The target is the DNA dC->dU-editing enzyme APOBEC-3G from Caniformia, possibly a single domain of it.

Target sequence: SAQGPEVPCHAESRLLEQNQSWDLDPKLHYRVTCFLSWSPCTDCAQDMAQFLKENSHVSLSLFASRLYTRGHYDQGLRTLKRAGASMAIMTSREFEHSWTAFVHHKGNPFQPWPGLAMESRKFSEKLQRILWGA

Starting binder, an 85-residue minibinder: MRDWRVRVVGTGSDERLTRALELFAEAMRPEARPTGDRVMLMTIEVDGRRWIAVAVETEDDAVLVKALEDDRSRRLSARVVDLDD

This is the structural model for those sequences.
Amino acid sequence: SAQGPEVPCHAESRLLEQNQSWDLDPKLHYRVTCFLSWSPCTDCAQDMAQFLKENSHVSLSLFASRLYTRGHYDQGLRTLKRAGASMAIMTSREFEHSWTAFVHHKGNPFQPWPGLAMESRKFSEKLQRILWGA
Amino acid sequence: MRDWRVRVVGTGSDERLTRALELFAEAMRPEARPTGDRVMLMTIEVDGRRWIAVAVETEDDAVLVKALEDDRSRRLSARVVDLDD
Repeated sequence: SAQGPEVPCHAESRLLEQNQSWDLDPKLHYRVTCFLSWSPCTDCAQDMAQFLKENSHVSLSLFASRLYTRGHYDQGLRTLKRAGASMAIMTSREFEHSWTAFVHHKGNPFQPWPGLAMESRKFSEKLQRILWGA
Repeated sequence: MRDWRVRVVGTGSDERLTRALELFAEAMRPEARPTGDRVMLMTIEVDGRRWIAVAVETEDDAVLVKALEDDRSRRLSARVVDLDD
């Protein structure tokens, strides 16, 4: 069954539009890493792919907590991979990294939750089948 | 219907960036509704500098906070970015 928000306009597209207003220097290499609660929908994946095609000086890595599976999401993900993006599902490593590096944790260590590893593995296997399977 | 809003993150506005990052962390946990908030944390590394952008989308509100983290100065600077709403 389909999983994920039904809203057609997503934060990924809005952030990319904002990023285009950044006076990017084509002589510099930009390494972009995104941590997402949901993997991109078809429209956002196509927008990201187009952005990468227009900006060869940008590399993109995506880490998603959960797979968004509405619409033609799988075709979108393949298009985005073909455009050069690296895509993976978040593991405890990425959750802990984002907690430690960016959240004002007040000294509280990251605490994984039951089922994190199993759910991550489930989504990762599905993503790999989409990206590399035929 | 969603409305996108960008909160002003001015010089020394650690509270707004902190809040956006807390919302990001909460949305990543399993307690968050499966069809609820869509959040993204983006880091951009270029020429020894790092930008951080956080986008949070809810049914009632959308917040985008953009900050520049410069390791050499140990300070964050941020710009207000208004999304169409």

Every structure and binding outcome here is predicted by computation, not measured.

## Step 1: Positions 29 and 46

The binder's loop residue R29 rests on target W113, and its strand residue V46 on target L28 and Y30. What does R29Q/V46A do?

Predicted binding is essentially unchanged, so the starting design remains the current lead. Both smaller side chains keep their partners, which may explain the tolerance, although binder A27 loses a backbone hydrogen bond to target R66.

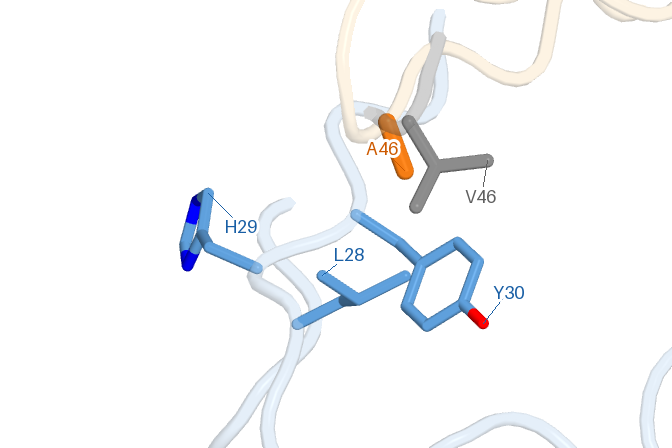
V46A beside target L28, H29 and Y30, with the old side chain gray, the new one orange and target residues blue. In every panel, a dashed line is a polar contact in that particular model; some don't hold up in repeat predictions, and the text doesn't count them.

## Step 2: The first helix

Here binder T18 touches target H104, A27 bonds through its backbone to target R66, and M28 lies against target L36, S37, M90 and F95. How does T18I/A27V/M28V compare?

The calculation has no real preference, and the lead stays. Positions 18 and 27 keep their contacts. The shorter V28 gives up target L36 and M90 but adds a backbone hydrogen bond to S65, possibly an even trade.

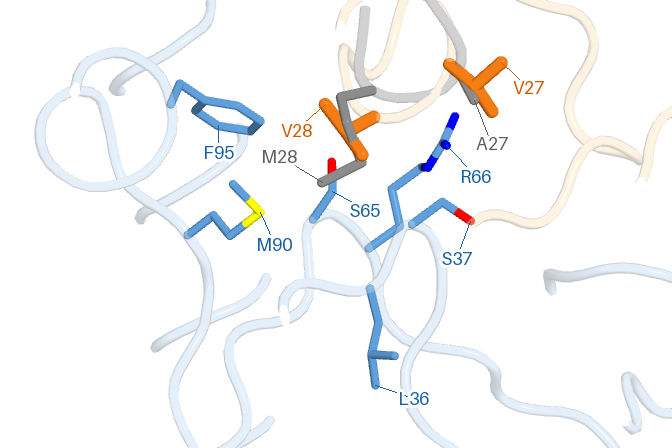
M28V and A27V near target S37, S65, R66 and F95.

## Step 3: Positions 25, 41 and 44

Binder A25 meets target W99 and V103. Along the binder's first strand, L41 touches target F35 and F102, and I44 touches target W22, Y30 and V32. What comes of A25I/L41W/I44Y?

It is strongly disfavored by the calculation and is dropped. No reliable bound arrangement emerges. Three enlargements may overcrowd the interface, but none can be singled out.

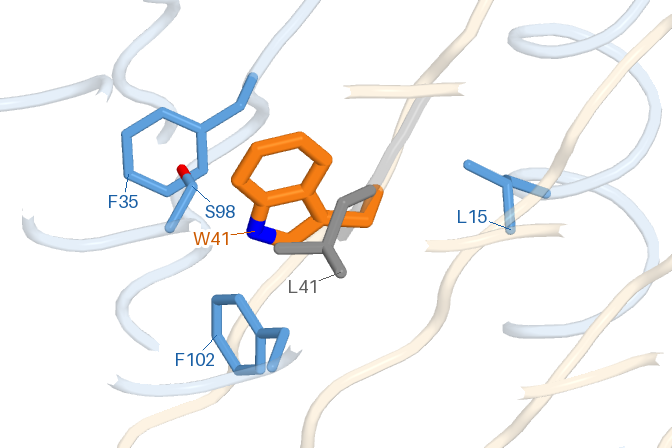
L41W with target L15, F35, S98 and F102.

## Step 4: Positions 27 and 40

Binder A27 has its backbone bond to target R66, while M40, on the first strand, nestles among target E12, L15, C34 and L36. How does A27Y/M40Y fare?

This pair is predicted to bind much more weakly and is set aside. Y27 loses the bond and only grazes target S37, while Y40 exchanges target C34 for A11. Rigid rings may fit poorly where a small residue and a flexible one sat.

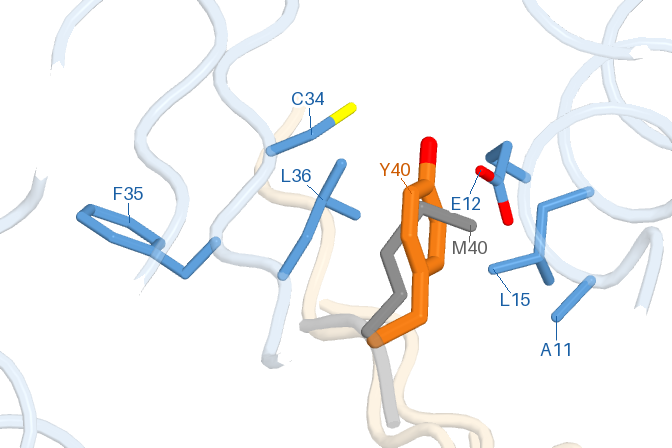
M40Y among target A11, E12, L15, C34 and L36.

## Step 5: Positions 41, 46 and 66

On the binder's strands, L41 contacts target F35 and F102, V46 contacts target L28 and Y30, and K66 contacts target W22. What is the effect of L41I/V46L/K66H?

It is predicted to weaken binding, so the lead holds. L46 and H66 keep their partners. I41 still pairs with the backbone of target F35 but no longer packs against it, and the salt bridge from binder E45 to target R31 disappears. Either loss could contribute.

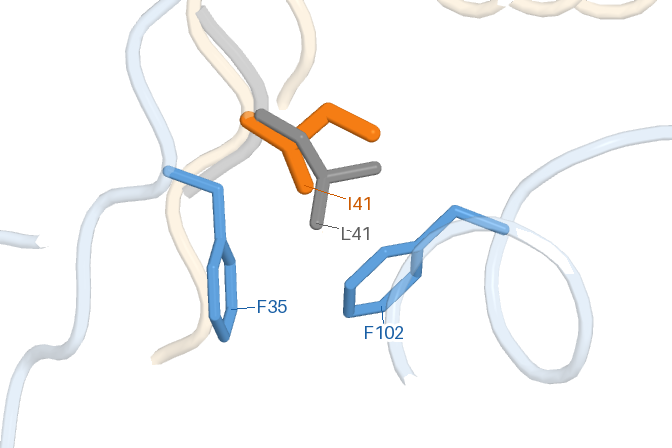
L41I beside target F35 and F102.

## Step 6: Positions 57, 66 and 83

Binder strand residue E57 only brushes target C9, H10 and A11. K66 leans on target W22, and loop residue L83 on target R14. Does E57M/K66F/L83Q shift the prediction?

Hardly at all, and the lead is kept. M57 settles against target C9, and F66 spreads over target L15, Q18 and W22, while Q83 has no lasting contact. The added hydrophobic packing may just offset that loss.

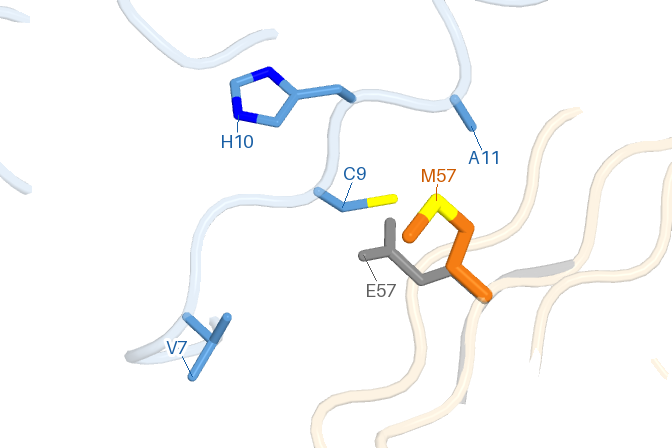
E57M near target V7, C9, H10 and A11.

## Step 7: Positions 44, 53 and 83

Binder I44 sits against target W22, Y30 and V32, A53 on the second strand against target L15, and L83 against target R14. What follows from I44Y/A53F/L83S?

The calculation heavily disfavors it, and it is discarded. Y44 adds a hydrogen bond to target N19, F53 reaches target W22, and S83 loses touch. The contacts do not explain so large a drop, though two new rings beside W22 may crowd each other.

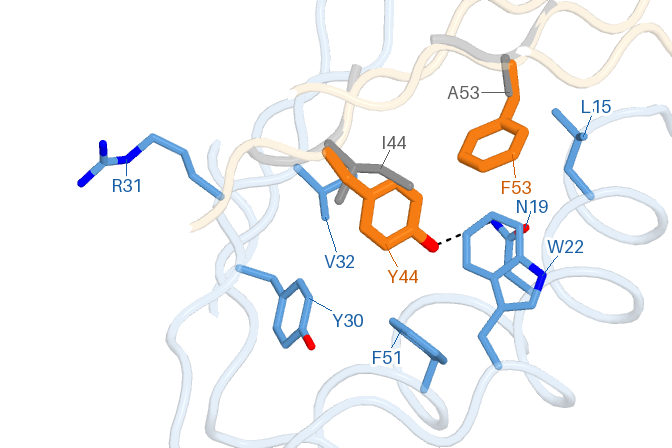
I44Y and A53F around target L15, N19, W22, Y30 and V32.

## Step 8: The N-terminal loop

Neither binder R5 nor V6 makes a persistent contact with the target. What happens with R5A/V6D?

The variant is predicted to bind more tightly and becomes the current lead. The new residues also stay clear of the target. Elsewhere, binder R29 gains a hydrogen bond to the backbone of target Q111, and binder E57 gains one to the backbone of A11 and packs against H10. The effect seems indirect, perhaps through the loop's shape or more negative charge.

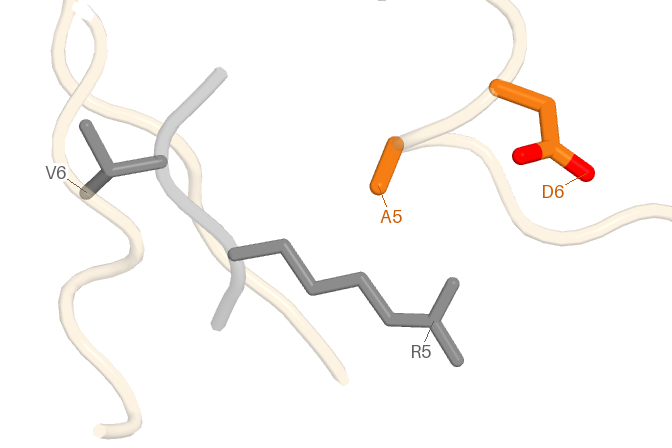
V6D and R5A, with the earlier binder overlaid on the variant's pose and no target residue near enough to draw.

## Step 9: Three charged residues

Binder R29 now touches target W113 and bonds to Q111. Strand residue E45 forms a salt bridge with target R31, while E69 has no regular partner. How does R29M/E45Y/E69Q do?

Binding is predicted to weaken, and the changes are not kept. M29 retains target W113 but cannot make arginine's hydrogen bond. Y45 keeps the backbone pairing with target R31 but has no charge for the bridge. These polar losses are plausible causes.

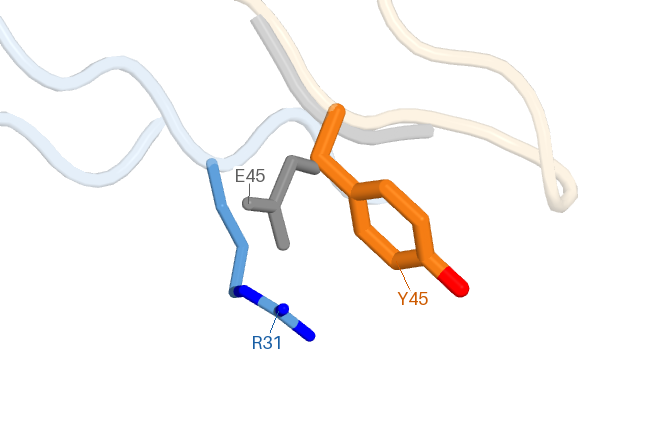
E45Y beside target R31.

## Step 10: Positions 38 and 61

At the start of the binder's first strand, R38 touches target C9 and W38, bridges to E12 and bonds to the backbone of S39. Loop residue D61 has no stable contact. Where does R38Y/D61M land?

It comes out level in the calculation, leaving the lead in place. Y38 lies against target C9, A11, E12 and W38 and hydrogen-bonds to E12, which may compensate for the salt bridge. M61 stays off the target.

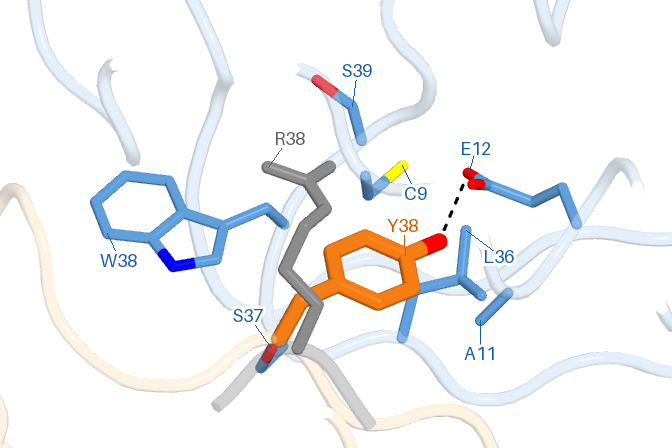
R38Y among target C9, A11, E12, W38 and S39.

## Step 11: Around target F102

Binder L21, in the first helix, and L41 both press on target F102, and L41 also packs against F35. What does L21Y/L41V bring?

Weaker binding is predicted, so the lead stands. Both new residues reach target F102, but V41 loses the packing with F35, as I41 did. Side chains that branch next to the backbone may lack leucine's reach, though Y21 could share the blame.

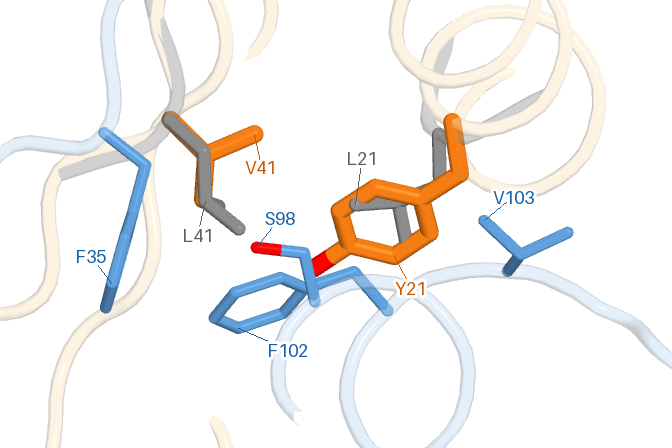
L41V and L21Y near target F35, S98, F102 and V103.

## Step 12: Positions 20, 28 and 57

Binder helix residue A20 has no steady partner. M28 contacts target L36, S37, M90, F95 and R66, and E57 touches target C9 and H10 and bonds to the backbone of H10 and A11. How is A20Q/M28V/E57V judged?

It is predicted to weaken binding greatly and is rejected. Q20 stays off the target, V28 packs against target S37, S65 and F95, and V57 touches target C9 and A11 without hydrogen bonds. Since M28V was tolerated in step 2, suspicion leans toward the other changes or the combination.

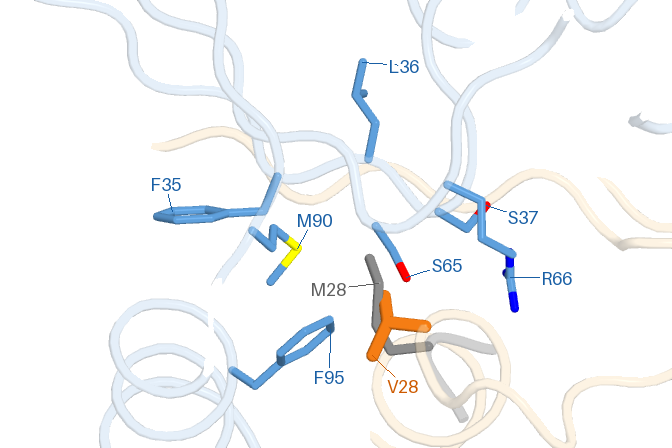
M28V with target S37, S65, R66, M90 and F95.

## Step 13: Positions 40 and 62

Binder M40 lies among target E12, L15, C34 and L36, and A62, on the third strand, touches target R14. What results from M40Y/A62K?

The pair is sharply disfavored by the calculation and goes no further. Y40 hydrogen-bonds to target E12 but loses L15 and C34. K62 loses target R14, possibly through charge repulsion. Both variants with Y40 fare badly, suggesting that methionine fits better, although neither isolates the change.

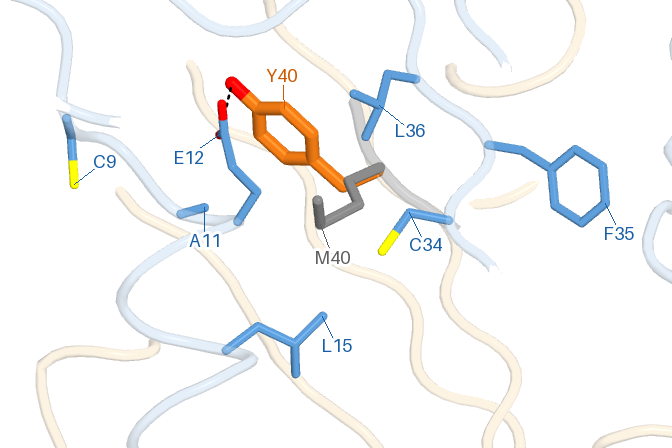
M40Y beside target A11, E12, L15, C34 and L36.

## Step 14: Positions 4, 28 and 43

In the current lead, binder loop residue W4 has no consistent contact. M28 packs against target L36, S37, M90 and F95 and bonds to R66, while T43 pairs with the backbone of target T33 and touches F102. What about W4I/M28V/T43V?

The calculation favors it, making it the current lead. I4 stays off the target. V28 packs against target S37, S65 and F95, with backbone bonds to both S65 and R66. V43 keeps threonine's contacts while replacing a hydroxyl with a methyl, which may suit the aromatic F102. No single change can take the credit.

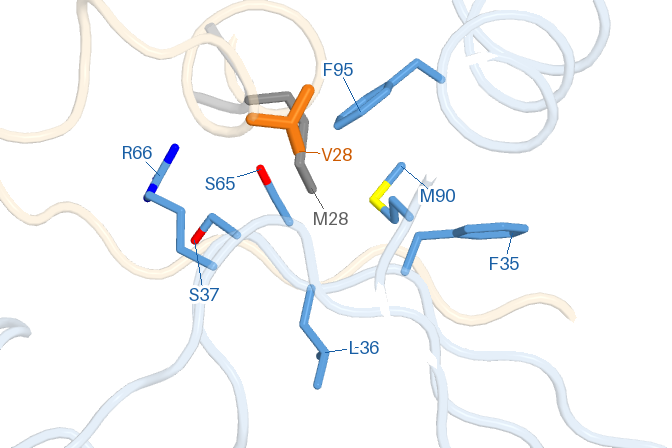
M28V among target S37, S65, R66, M90 and F95.

## Step 15: Positions 23, 28 and 41

Binder helix residue L23 makes no lasting contact, V28 sits by target S37, S65, R66 and F95, and L41 spans target F35 and F102. How does L23A/V28L/L41I perform?

Much weaker binding is predicted, and the lead is retained. A23 remains off the target. Binder L28 touches target M90 and F95 but loses both backbone bonds, and I41 again gives up its packing with target F35. Helix and strand may both be seated less well.

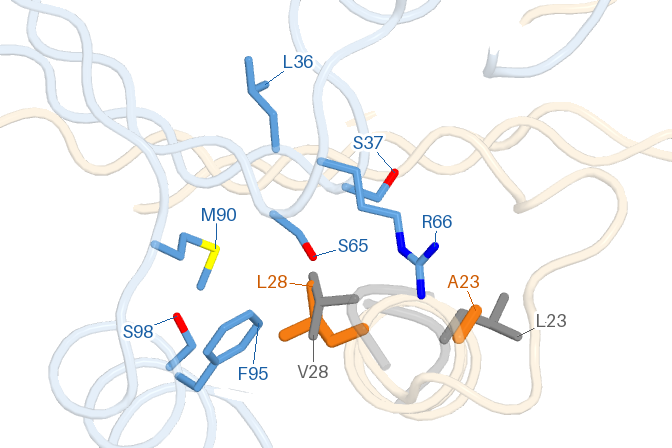
V28L and L23A near target S37, S65, R66, M90 and F95.

## Step 16: Positions 27 and 41

Binder A27 bonds through its backbone to target R66, and L41 packs against target F35 and F102. What does the calculation make of A27R/L41N?

It strongly disfavors the pair, which is dropped. R27 loses the bond and merely skims target S37. Like Y27, it may be too large for a site that tolerated valine. N41 keeps leucine's partners, but a polar amide probably sits poorly between two aromatic rings.

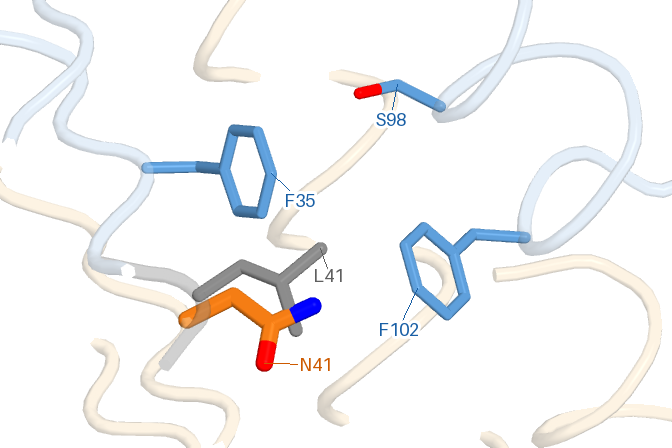
L41N with target F35, S98 and F102.

## Step 17: Positions 25, 29 and 55

Binder A25 touches target W99 and V103, R29 engages target R66, Q111 and W113, and A55 on the second strand has no steady partner. How does A25V/R29Q/A55L turn out?

It is predicted to bind far more weakly, so the lead continues. V25 loses target V103, Q29 loses the bond to target Q111, and L55 reaches target A11. R29Q was tolerated in step 1, before that bond appeared, so its loss or the added bulk at 25 and 55 could be responsible.

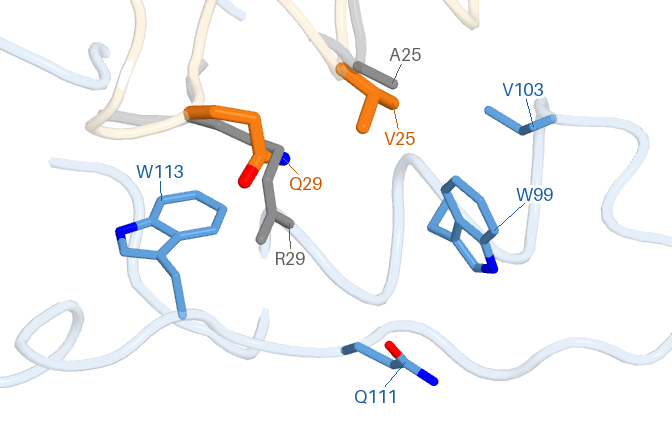
R29Q and A25V near target W99, V103, Q111 and W113.

## Step 18: Positions 39, 42 and 55

On the binder's first strand, V39 hydrogen-bonds through its backbone to target S37, and M42 touches target V32 and C34. A55 makes no regular contact. What is the outcome of V39M/M42F/A55I?

Binding is predicted to weaken substantially, and the changes are left behind. M39 keeps its bonds, F42 trades target V32 for L15, and I55 meets target A11 and L15. Binder F24 and A25 lose target S98 and V103, respectively, hinting that the extra bulk shifts the whole binder.

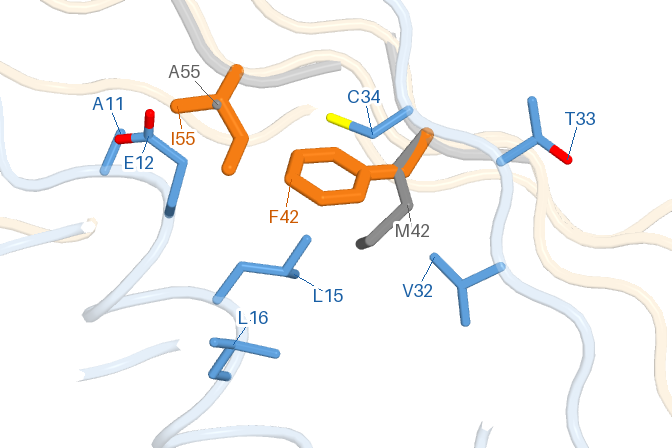
M42F and A55I among target A11, L15, V32 and C34.

## What this target wants

The best design overall comes from step 14. It carries W4I/R5A/V6D/M28V/T43V and is predicted to bind far more tightly than the starting design.

Final binder: MRDIADRVVGTGSDERLTRALELFAEAVRPEARPTGDRVMLMVIEVDGRRWIAVAVETEDDAVLVKALEDDRSRRLSARVVDLDD

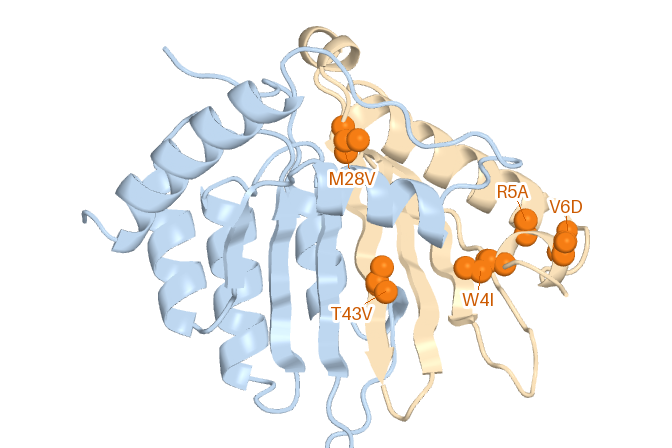
The final complex, with the target pale blue, the binder pale orange and side chains that differ from the start as orange spheres.

The predictions favor a binder strand, residues 39 to 45, whose backbone pairs with target S37, F35, T33 and R31. Along it they favor flexible methionines at 40 and 42 against target C34, leucine at 41 between target F35 and F102, and isoleucine at 44 by target W22 and V32. Valine at 43 suits target F102, and glutamate at 45 complements target R31.

The binder's first helix supplies the other main surface, with L21 on target F102 and F24 on target F35 and S98. The favored design has alanine at 25 and 27, and valine at 28, whose backbone bonds to target S65 and R66. Binder R29 then reaches target Q111 and W113. Loop residues 4 to 6 may also matter, despite making no steady contact there.

The predictions argue against replacing binder L41, placing aromatic rings at 40, 42 or 44, enlarging 25 or 55, putting a long or bulky side chain at 27, and removing the charge at 45. Each warning rests on combined changes, so none is established for one residue alone.